Student: The target is the bacterial tRNA threonylcarbamoyladenosine biosynthesis protein TsaE: MSIFAKLREGVTTASAAETHALARELAAALPPDSTLALHGDLGVGKTTFVQGLARGLGVTDPVTSPTFNIFTLYKGGARTLVHMDAYRLENDWQIDALMLEDFLVSPWCLAVEWPEKIAAWIPANALHLELGITPDQRHTIRLLG

The starting minibinder is: PRPPLTREEYERILRHNARQLRREGKSEAEVVEMLQEMSRKAEARGPIAAAVVPDDPAEIFAIIERPQ

Predicted structure:
């Protein structure tokens, strides 16, 4: 079963290590220039998933939540990883002014946390992942659509 | 309808982008030059008005030296 088919059915993970392994598998299968829209509430494992993507792409720098940055670029892997946290953005005008495309050299992967804040800016071909947590505190990841 | 970004809002964008270019190892001269070009593109795209665009490299340099 492909990673996409597994994610469409939904995957439950019991640890950060399992979430990292899943994200690494997805990273290996992504098209060259891919956007991942990561949906889910605070604490459901979005940044943990991005850490796994980074490892799958060969990025060696630690991946942490962007604090004072809207996005952070991670180079050194098989492709540039852009980790964006849109939580504090109010609209897509703010994103448009960043000129993000000027930072992107193909191939790249753009992982967006809180994508609903900039929904009109998210590309139509983005992969939408819904992350959640079960009553027994396991993490779930599902590819929408 | 929302208005274009204010000068203050755009200055925060410039400082953000300067930080990312510095992480890539760009020299300060390269950062200023790249930010000037990005500002021109953003003006053409519409999120900022011409009155908000920094006029020259010295102005950009002054903006990006301020603490975040």
């Amino acid at each position: 079963m492909s990673i996409f088919a597994k994610l469409r059915e939904g995957v439950t993970t019991a640890s950060a290590a399992e979430t990292h392994a899943l994200a690494r598998e997805l990273a290996a299968a992504l098209p060259p220039d891919s956007t991942l829209a990561l949906h889910g509430d605070l604490g459901v494992g979005k940044t943990t998933f991005v850490q796994g993507l980074a490892r799958g792409l060969g990025v060696t720098d630690p991946v942490t939540s962007p604090t004072f940055n809207i996005f952070t670029l991670y180079k050194g892997g098989a492709r540039t990883l852009v980790h964006m946290d849109a939580y504090r953005l109010e609209n897509d005008w703010q994103i448009d002014a960043l000129m993000l495309e000027d930072f992107l050299v193909s191939p790249w992967c753009l992982a967006v946390e809180w994508p609903e804040k900039i929904a009109a800016w998210i590309p139509a071909n983005a992969l939408h992942l819904e992350l959640g947590i079960t009553p027994d505190q396991r993490h779930t990841i599902r590819l929408l659509g | 309808p929302r208005p274009p970004l204010t000068r203050e809002e755009y200055e925060r964008i410039l400082r953000h982008n300067a930080r990312q270019l510095r992480r890539e190892g760009k020299s300060e001269a390269e950062v200023v030059e790249m930010l000037q070009e990005m500002s021109r593109k953003a003006e053409a795209r519409g999120p900022i008005a011409a009155a908000v665009v920094p006029d020259d490299p010295a102005e950009i340099f002054a903006i990006i030296e301020r603490p975040q």

Tutor: Every structure and outcome here is computed rather than measured.

Student: True or false: a variant with Met38→Leu, Lys41→Ala and Arg45→Val would outperform the starting binder.

Tutor: False, it is predicted to underperform badly. No reliable pose emerges. The original residues all touch target Met99, while Lys41 and Arg45 form salt bridges with target Asp102 and Glu101. Removing both positive charges beside this acidic patch may be costly.

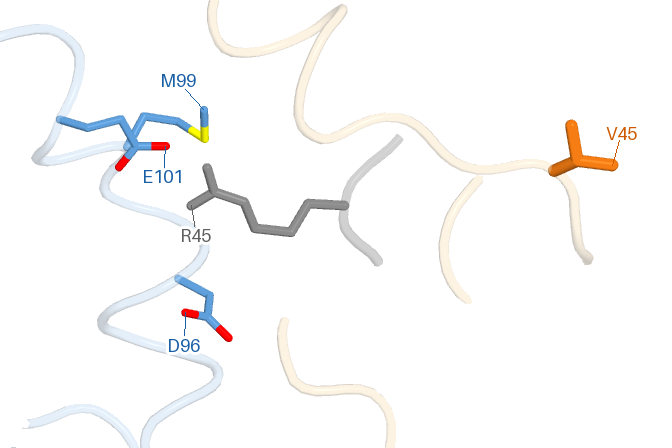
Arg45→Val overlaid on the earlier pose near Asp96, Met99 and Glu101, with the old side chain gray, the new orange and target residues blue. Only one of the repeated predictions is pictured each time, with dashes for its possible hydrogen bonds; a bond that most other predictions lack is treated as absent in the text.

Student: What do Arg2→Pro, Glu24→Met and Lys41→Arg do to affinity?

Tutor: They raise predicted affinity, and this becomes our reference. Pro2 gives up a salt bridge to target Asp92 but gains a backbone hydrogen bond to Trp93. Met24 trades a salt bridge with target Lys75 for nonpolar contact with Phe103, still touching Leu73. Arg41 keeps the bridge to Asp102. No single replacement can take the credit.

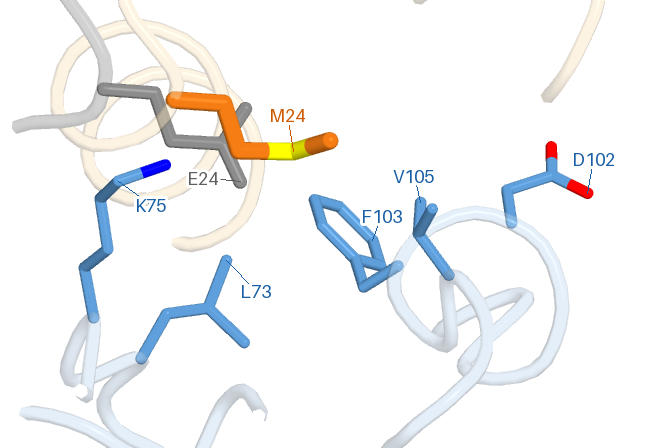
Glu24→Met with target Leu73, Lys75 and Phe103.

Student: If we make Pro2→Ser, Leu5→Arg and Arg41→Leu, do we lose affinity?

Tutor: Yes, predicted affinity falls sharply. The binder has no convincing placement. Pro2 and Leu5 offer nonpolar surfaces to target Trp93, so polar substitutes may fit poorly, and leucine cannot pair with target Asp102.

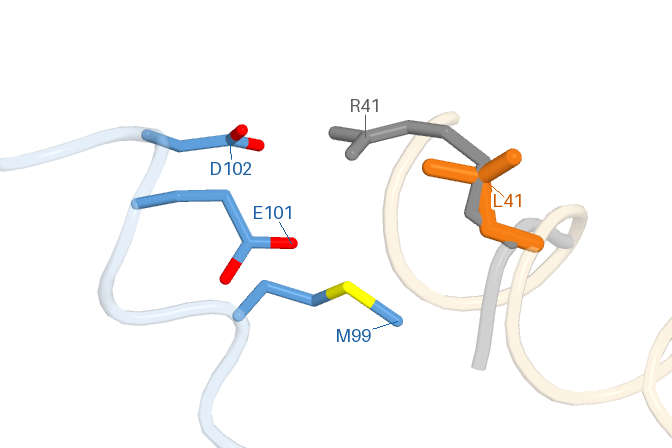
Arg41→Leu overlaid on the earlier pose near target Met99, Glu101 and Asp102.

Student: Would Leu5→Phe be a step backward?

Tutor: Yes, modelled binding worsens. The ring reaches beyond target Trp93 to Gln94 and Ala97, but binder Pro2 loses its hydrogen bond and Tyr10 loses contact with Ala97. The extra bulk probably displaces its neighbors.

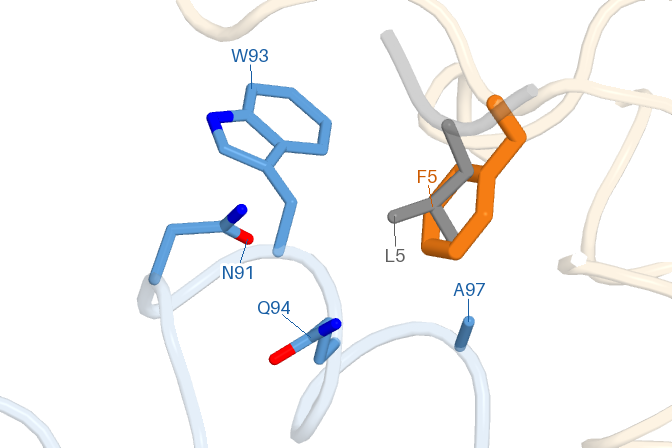
Leu5→Phe with target Trp93, Gln94 and Ala97.

Student: True or false: Arg19→Ser, Leu21→Gln and Gly46→Arg would beat the reference.

Tutor: False, the variant is expected to do far worse. Its pose is unresolved. Serine is probably too short for Arg19's hydrogen bonds to target Phe68 and Asn69, glutamine puts a polar group against target Phe103, and arginine may crowd the loop near target Trp93.

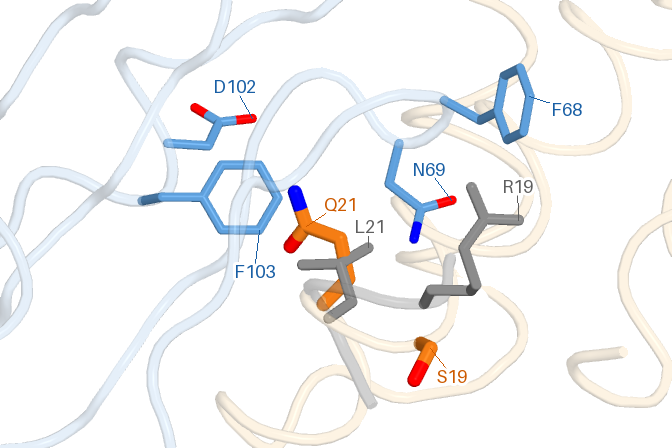
Leu21→Gln and Arg19→Ser with target Phe68, Asn69 and Phe103.

Student: What does Pro4→Lys do to affinity?

Tutor: It raises predicted affinity, so the reference now carries Lys4. Both residues only graze target Trp93, leaving the gain unexplained by contacts.

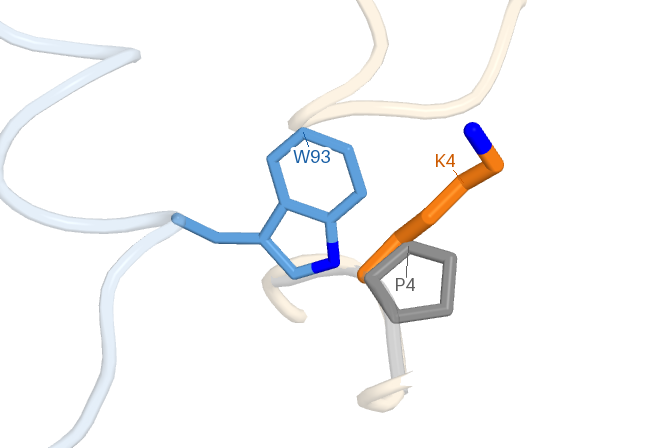
Pro4→Lys with target Trp93.

Student: If we make Val32→Ile, do we lose affinity?

Tutor: No, predicted affinity is kept, and the reference stays. Neither residue, in the binder's second helix, makes steady target contact.

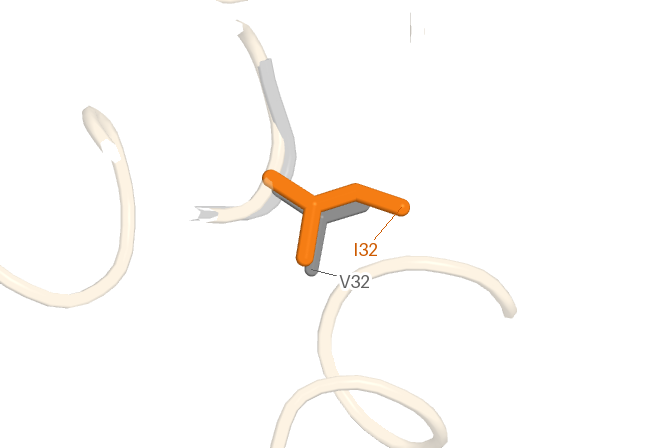
Val32→Ile, with no target residue close enough to show.

Student: Would Asn17→Gln set the binder back?

Tutor: Yes, modelled binding worsens greatly. Glutamine keeps the hydrogen bond to target Leu98's backbone and the contact with Phe103, adding Phe71. But the pose shifts, pulling binder Pro2 off Trp93 and Tyr10 off Ala97. The longer side chain apparently keeps its bond at the expense of the overall fit.

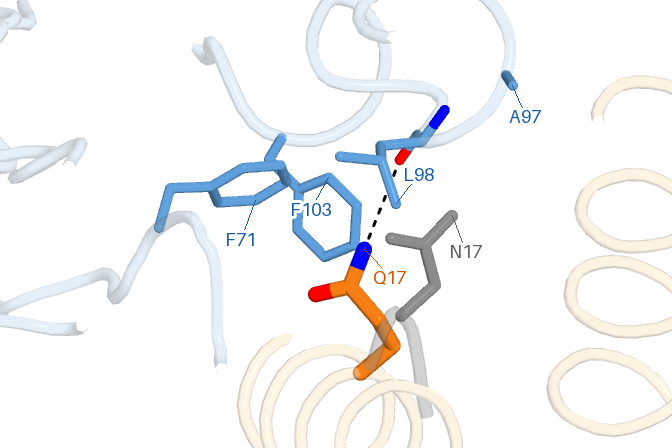
Asn17→Gln with target Phe71, Leu98 and Phe103.

Student: True or false: Asn17→Gln with Pro47→Leu and Arg66→Gln would outperform the reference.

Tutor: False, it is predicted to fall far short. The pose shifts again. Leu47 meets target Gln94 and Leu98 instead of proline's partners Trp93, Asp96 and Ala97, while position 66 has no steady contact. Asn17→Gln could account for the loss alone.

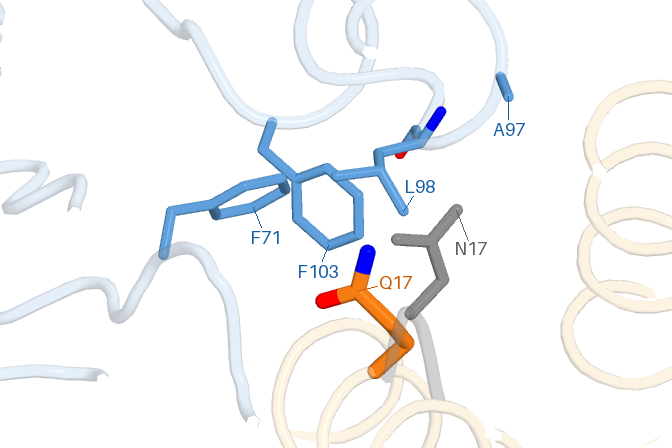
Asn17→Gln with target Phe71, Leu98 and Phe103.

Student: What does Gln20→Ile do to affinity?

Tutor: It lowers predicted affinity greatly. Isoleucine still touches target Phe71, Leu73 and Phe103, but cannot make glutamine's hydrogen bonds to the Phe71 and Leu73 backbone. Binder His16 and Arg19 also lose backbone bonds. This target strand seems to need polar partners despite its greasy side chains.

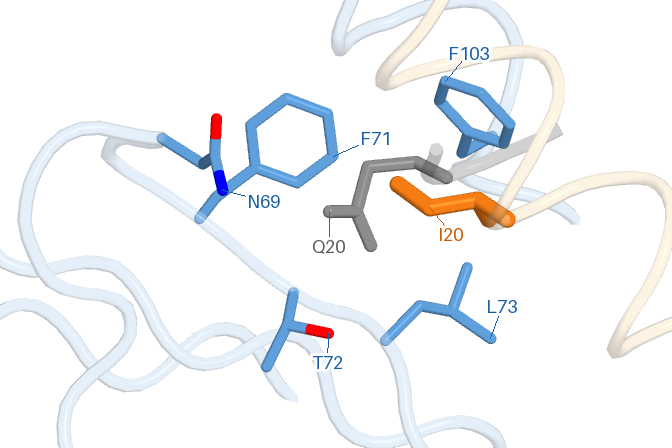
Gln20→Ile with target Phe71, Leu73 and Phe103.

Student: If we make His16→Asn, Asn17→Phe and Pro47→Leu, do we lose affinity?

Tutor: Yes, expected affinity drops steeply. His16 bonds to the backbone of target Ile70 and Phe71, whereas Asn16 bonds farther along, at Leu73. Phe17 rests against target Phe71, Leu73 and Phe103 but loses the Leu98 bond, and Leu47 leaves Trp93. The binder slides, plausibly because its polar anchors have changed.

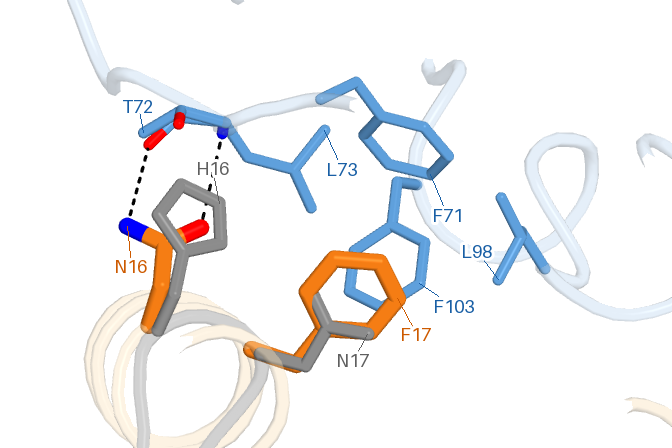
His16→Asn and Asn17→Phe near target Phe71, Leu73 and Leu98, with the old binder overlaid on the new pose.

Student: Would Gln68→Asn be a step backward?

Tutor: No, in the predictions it is more like standing still. Neither terminal residue holds the target. Binder Arg19 loses its bond to target Phe68 at no evident cost.

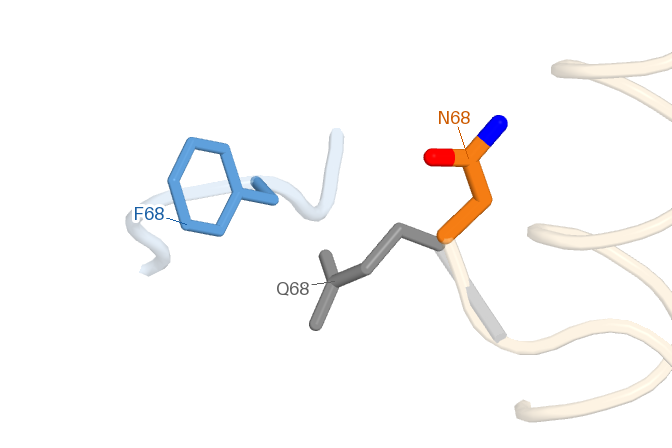
Gln68→Asn with target Phe68.

Student: True or false: Asp56→Ser would outperform the reference.

Tutor: False, the two are predicted to tie. Neither loop residue has a steady target partner. Binder Arg45 lets go of target Asp96, suggesting that contact is dispensable.

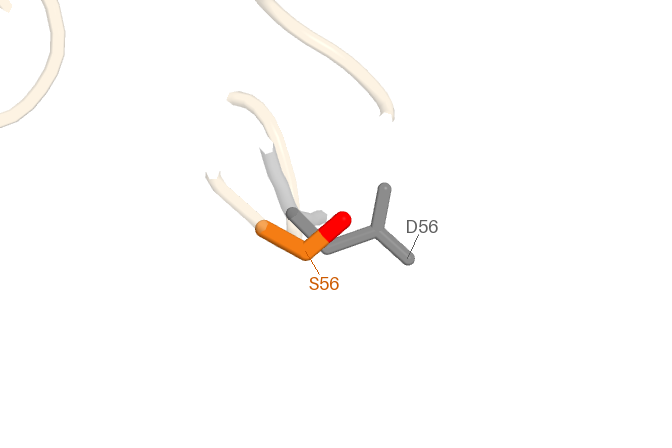
Asp56→Ser, with no target residue close enough to show.

Student: What do His16→Ile, Arg45→Ser and Pro47→Leu do to affinity?

Tutor: They lower predicted affinity drastically. The binder adopts a different pose. Ile16 touches only target Asn69, without histidine's backbone bonds. Ser45 abandons the Glu101 salt bridge for target Trp93 and Gln94, and Leu47 again meets Gln94 and Leu98. Losing anchors on both helices may permit the rearrangement.

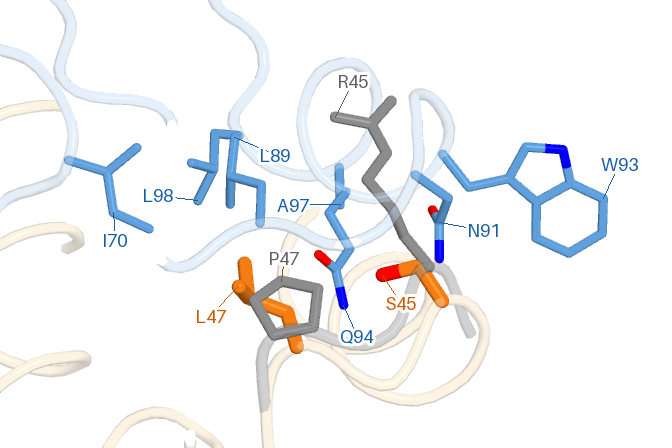
Arg45→Ser and Pro47→Leu near target Trp93, Gln94 and Leu98, with the old binder overlaid on the new pose.

Student: If we make Pro2→Leu, His16→Leu and Asn17→Asp, do we lose affinity?

Tutor: Yes, computed affinity falls a long way. No dependable pose remains. Leu2 may disturb the fit at target Trp93, Leu16's side chain cannot hydrogen-bond, and aspartate lacks the amide donor that Asn17 probably offers target Leu98.

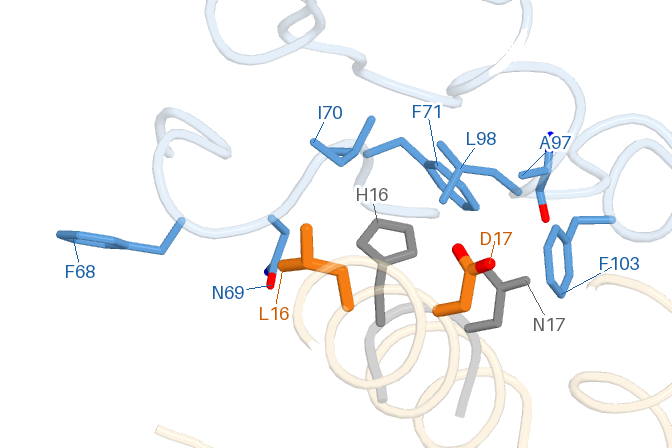
His16→Leu and Asn17→Asp with target Ile70, Phe71 and Leu98.

Student: Would Lys4→Arg, Arg23→Met and Pro47→Ala be a step backward?

Tutor: No, modelled binding stays level, so the reference stands. Position 4 still skims target Trp93, and small Ala47 retains Trp93 and Ala97. Met23 gives up arginine's salt bridge to target Asp61 and backbone bond to Leu73, so neither appears essential here.

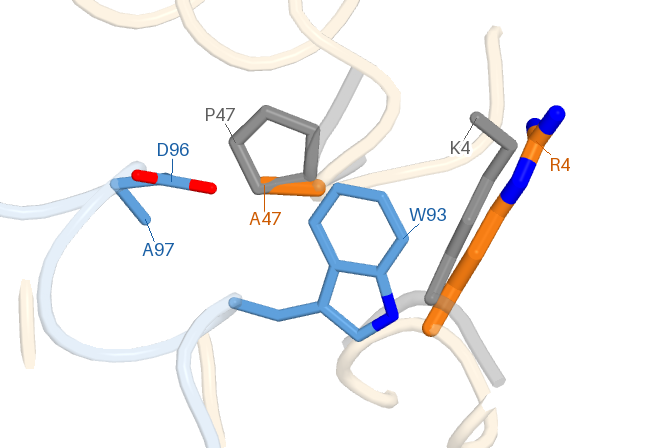
Pro47→Ala and Lys4→Arg with target Trp93, Asp96 and Ala97.

Student: True or false: Arg41→His would outperform the reference.

Tutor: False, it is predicted to be much weaker. There is no trustworthy pose. Arg41 lies against target Met99 and pairs with Asp102, while histidine is shorter and mostly neutral. Since lysine also makes that bridge, reach and positive charge are likely what matter.

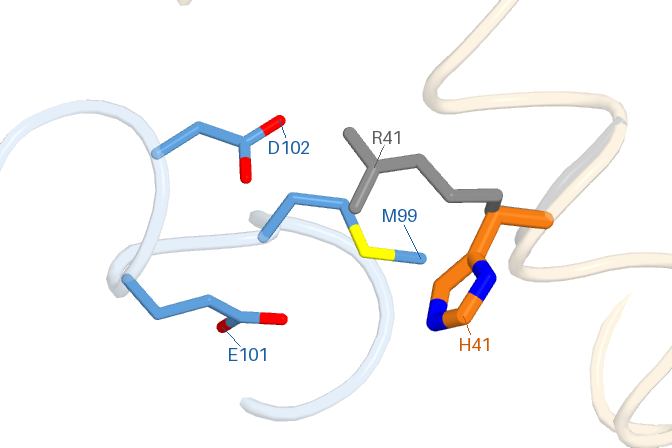
Arg41→His overlaid on the earlier pose near target Met99, Glu101 and Asp102.

Student: What do Lys4→Ala, Arg41→Met and Arg45→His do to affinity?

Tutor: They lower predicted affinity severely. The pose is again uncertain. Lys4 has little target contact to lose, so the likelier cause is removing the charges that face target Glu101 and Asp102.

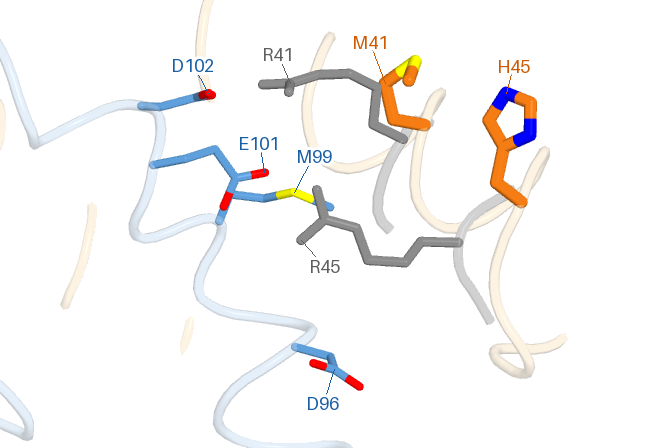
Arg45→His and Arg41→Met overlaid on the earlier pose near target Met99, Glu101 and Asp102.

Student: If we make Lys4→Arg, Ile13→Val and Arg23→Glu, do we lose affinity?

Tutor: Yes, predicted affinity falls heavily. Arg4 drifts off target Trp93, and the smaller Val13 still touches Ala97 and Leu98. Glu23 has no steady contact, and binder Gln20 loses target Leu73. Since neutral Met23 is tolerated, repulsion from target Asp61 is plausible, though valine may contribute.

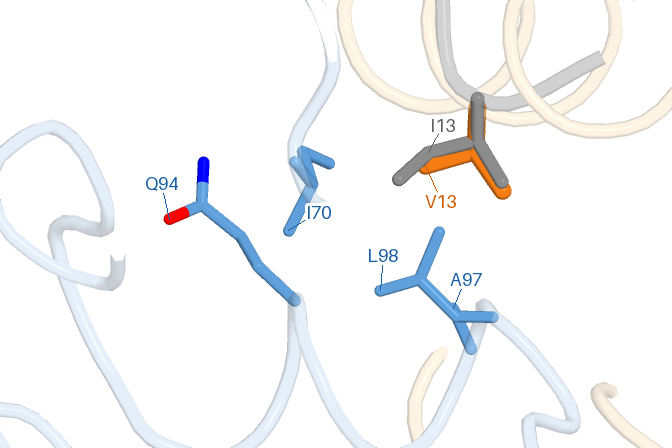
Ile13→Val with target Ala97 and Leu98.

Student: Which design comes out best?

Tutor: The one carrying Arg2→Pro, Pro4→Lys, Glu24→Met and Lys41→Arg, predicted to bind far better than the start: PPPKLTREEYERILRHNARQLRRMGKSEAEVVEMLQEMSRRAEARGPIAAAVVPDDPAEIFAIIERPQ

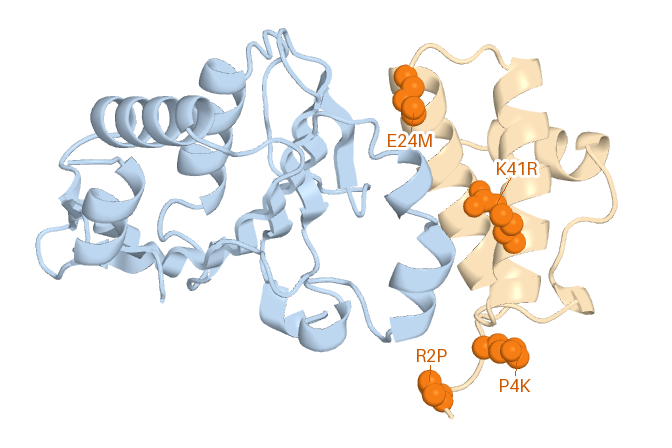
The final complex, with the target pale blue, the binder pale orange and changed side chains as orange spheres.

Student: So what does this target want from a binder?

Tutor: The predictions favor precisely sized polar side chains on the first helix: His16 and Gln20 bonding to the target backbone from Ile70 to Leu73, and Asn17 to that of Leu98. Around them, nonpolar Ile13, Leu21, Met24 and Met38 cover target Leu98, Leu73, Met99 and Phe103, while compact residues at binder positions 2, 5 and 47 sit against target Trp93. The second helix needs a long, positive side chain at 41 for target Asp102, and probably at 45 for Glu101.

The predictions disfavor lengthening Asn17, making Gln20 nonpolar, enlarging Leu5 or neutralizing position 41. Leucine at 47 and glutamate at 23 are suspect too, though they appear only alongside other replacements.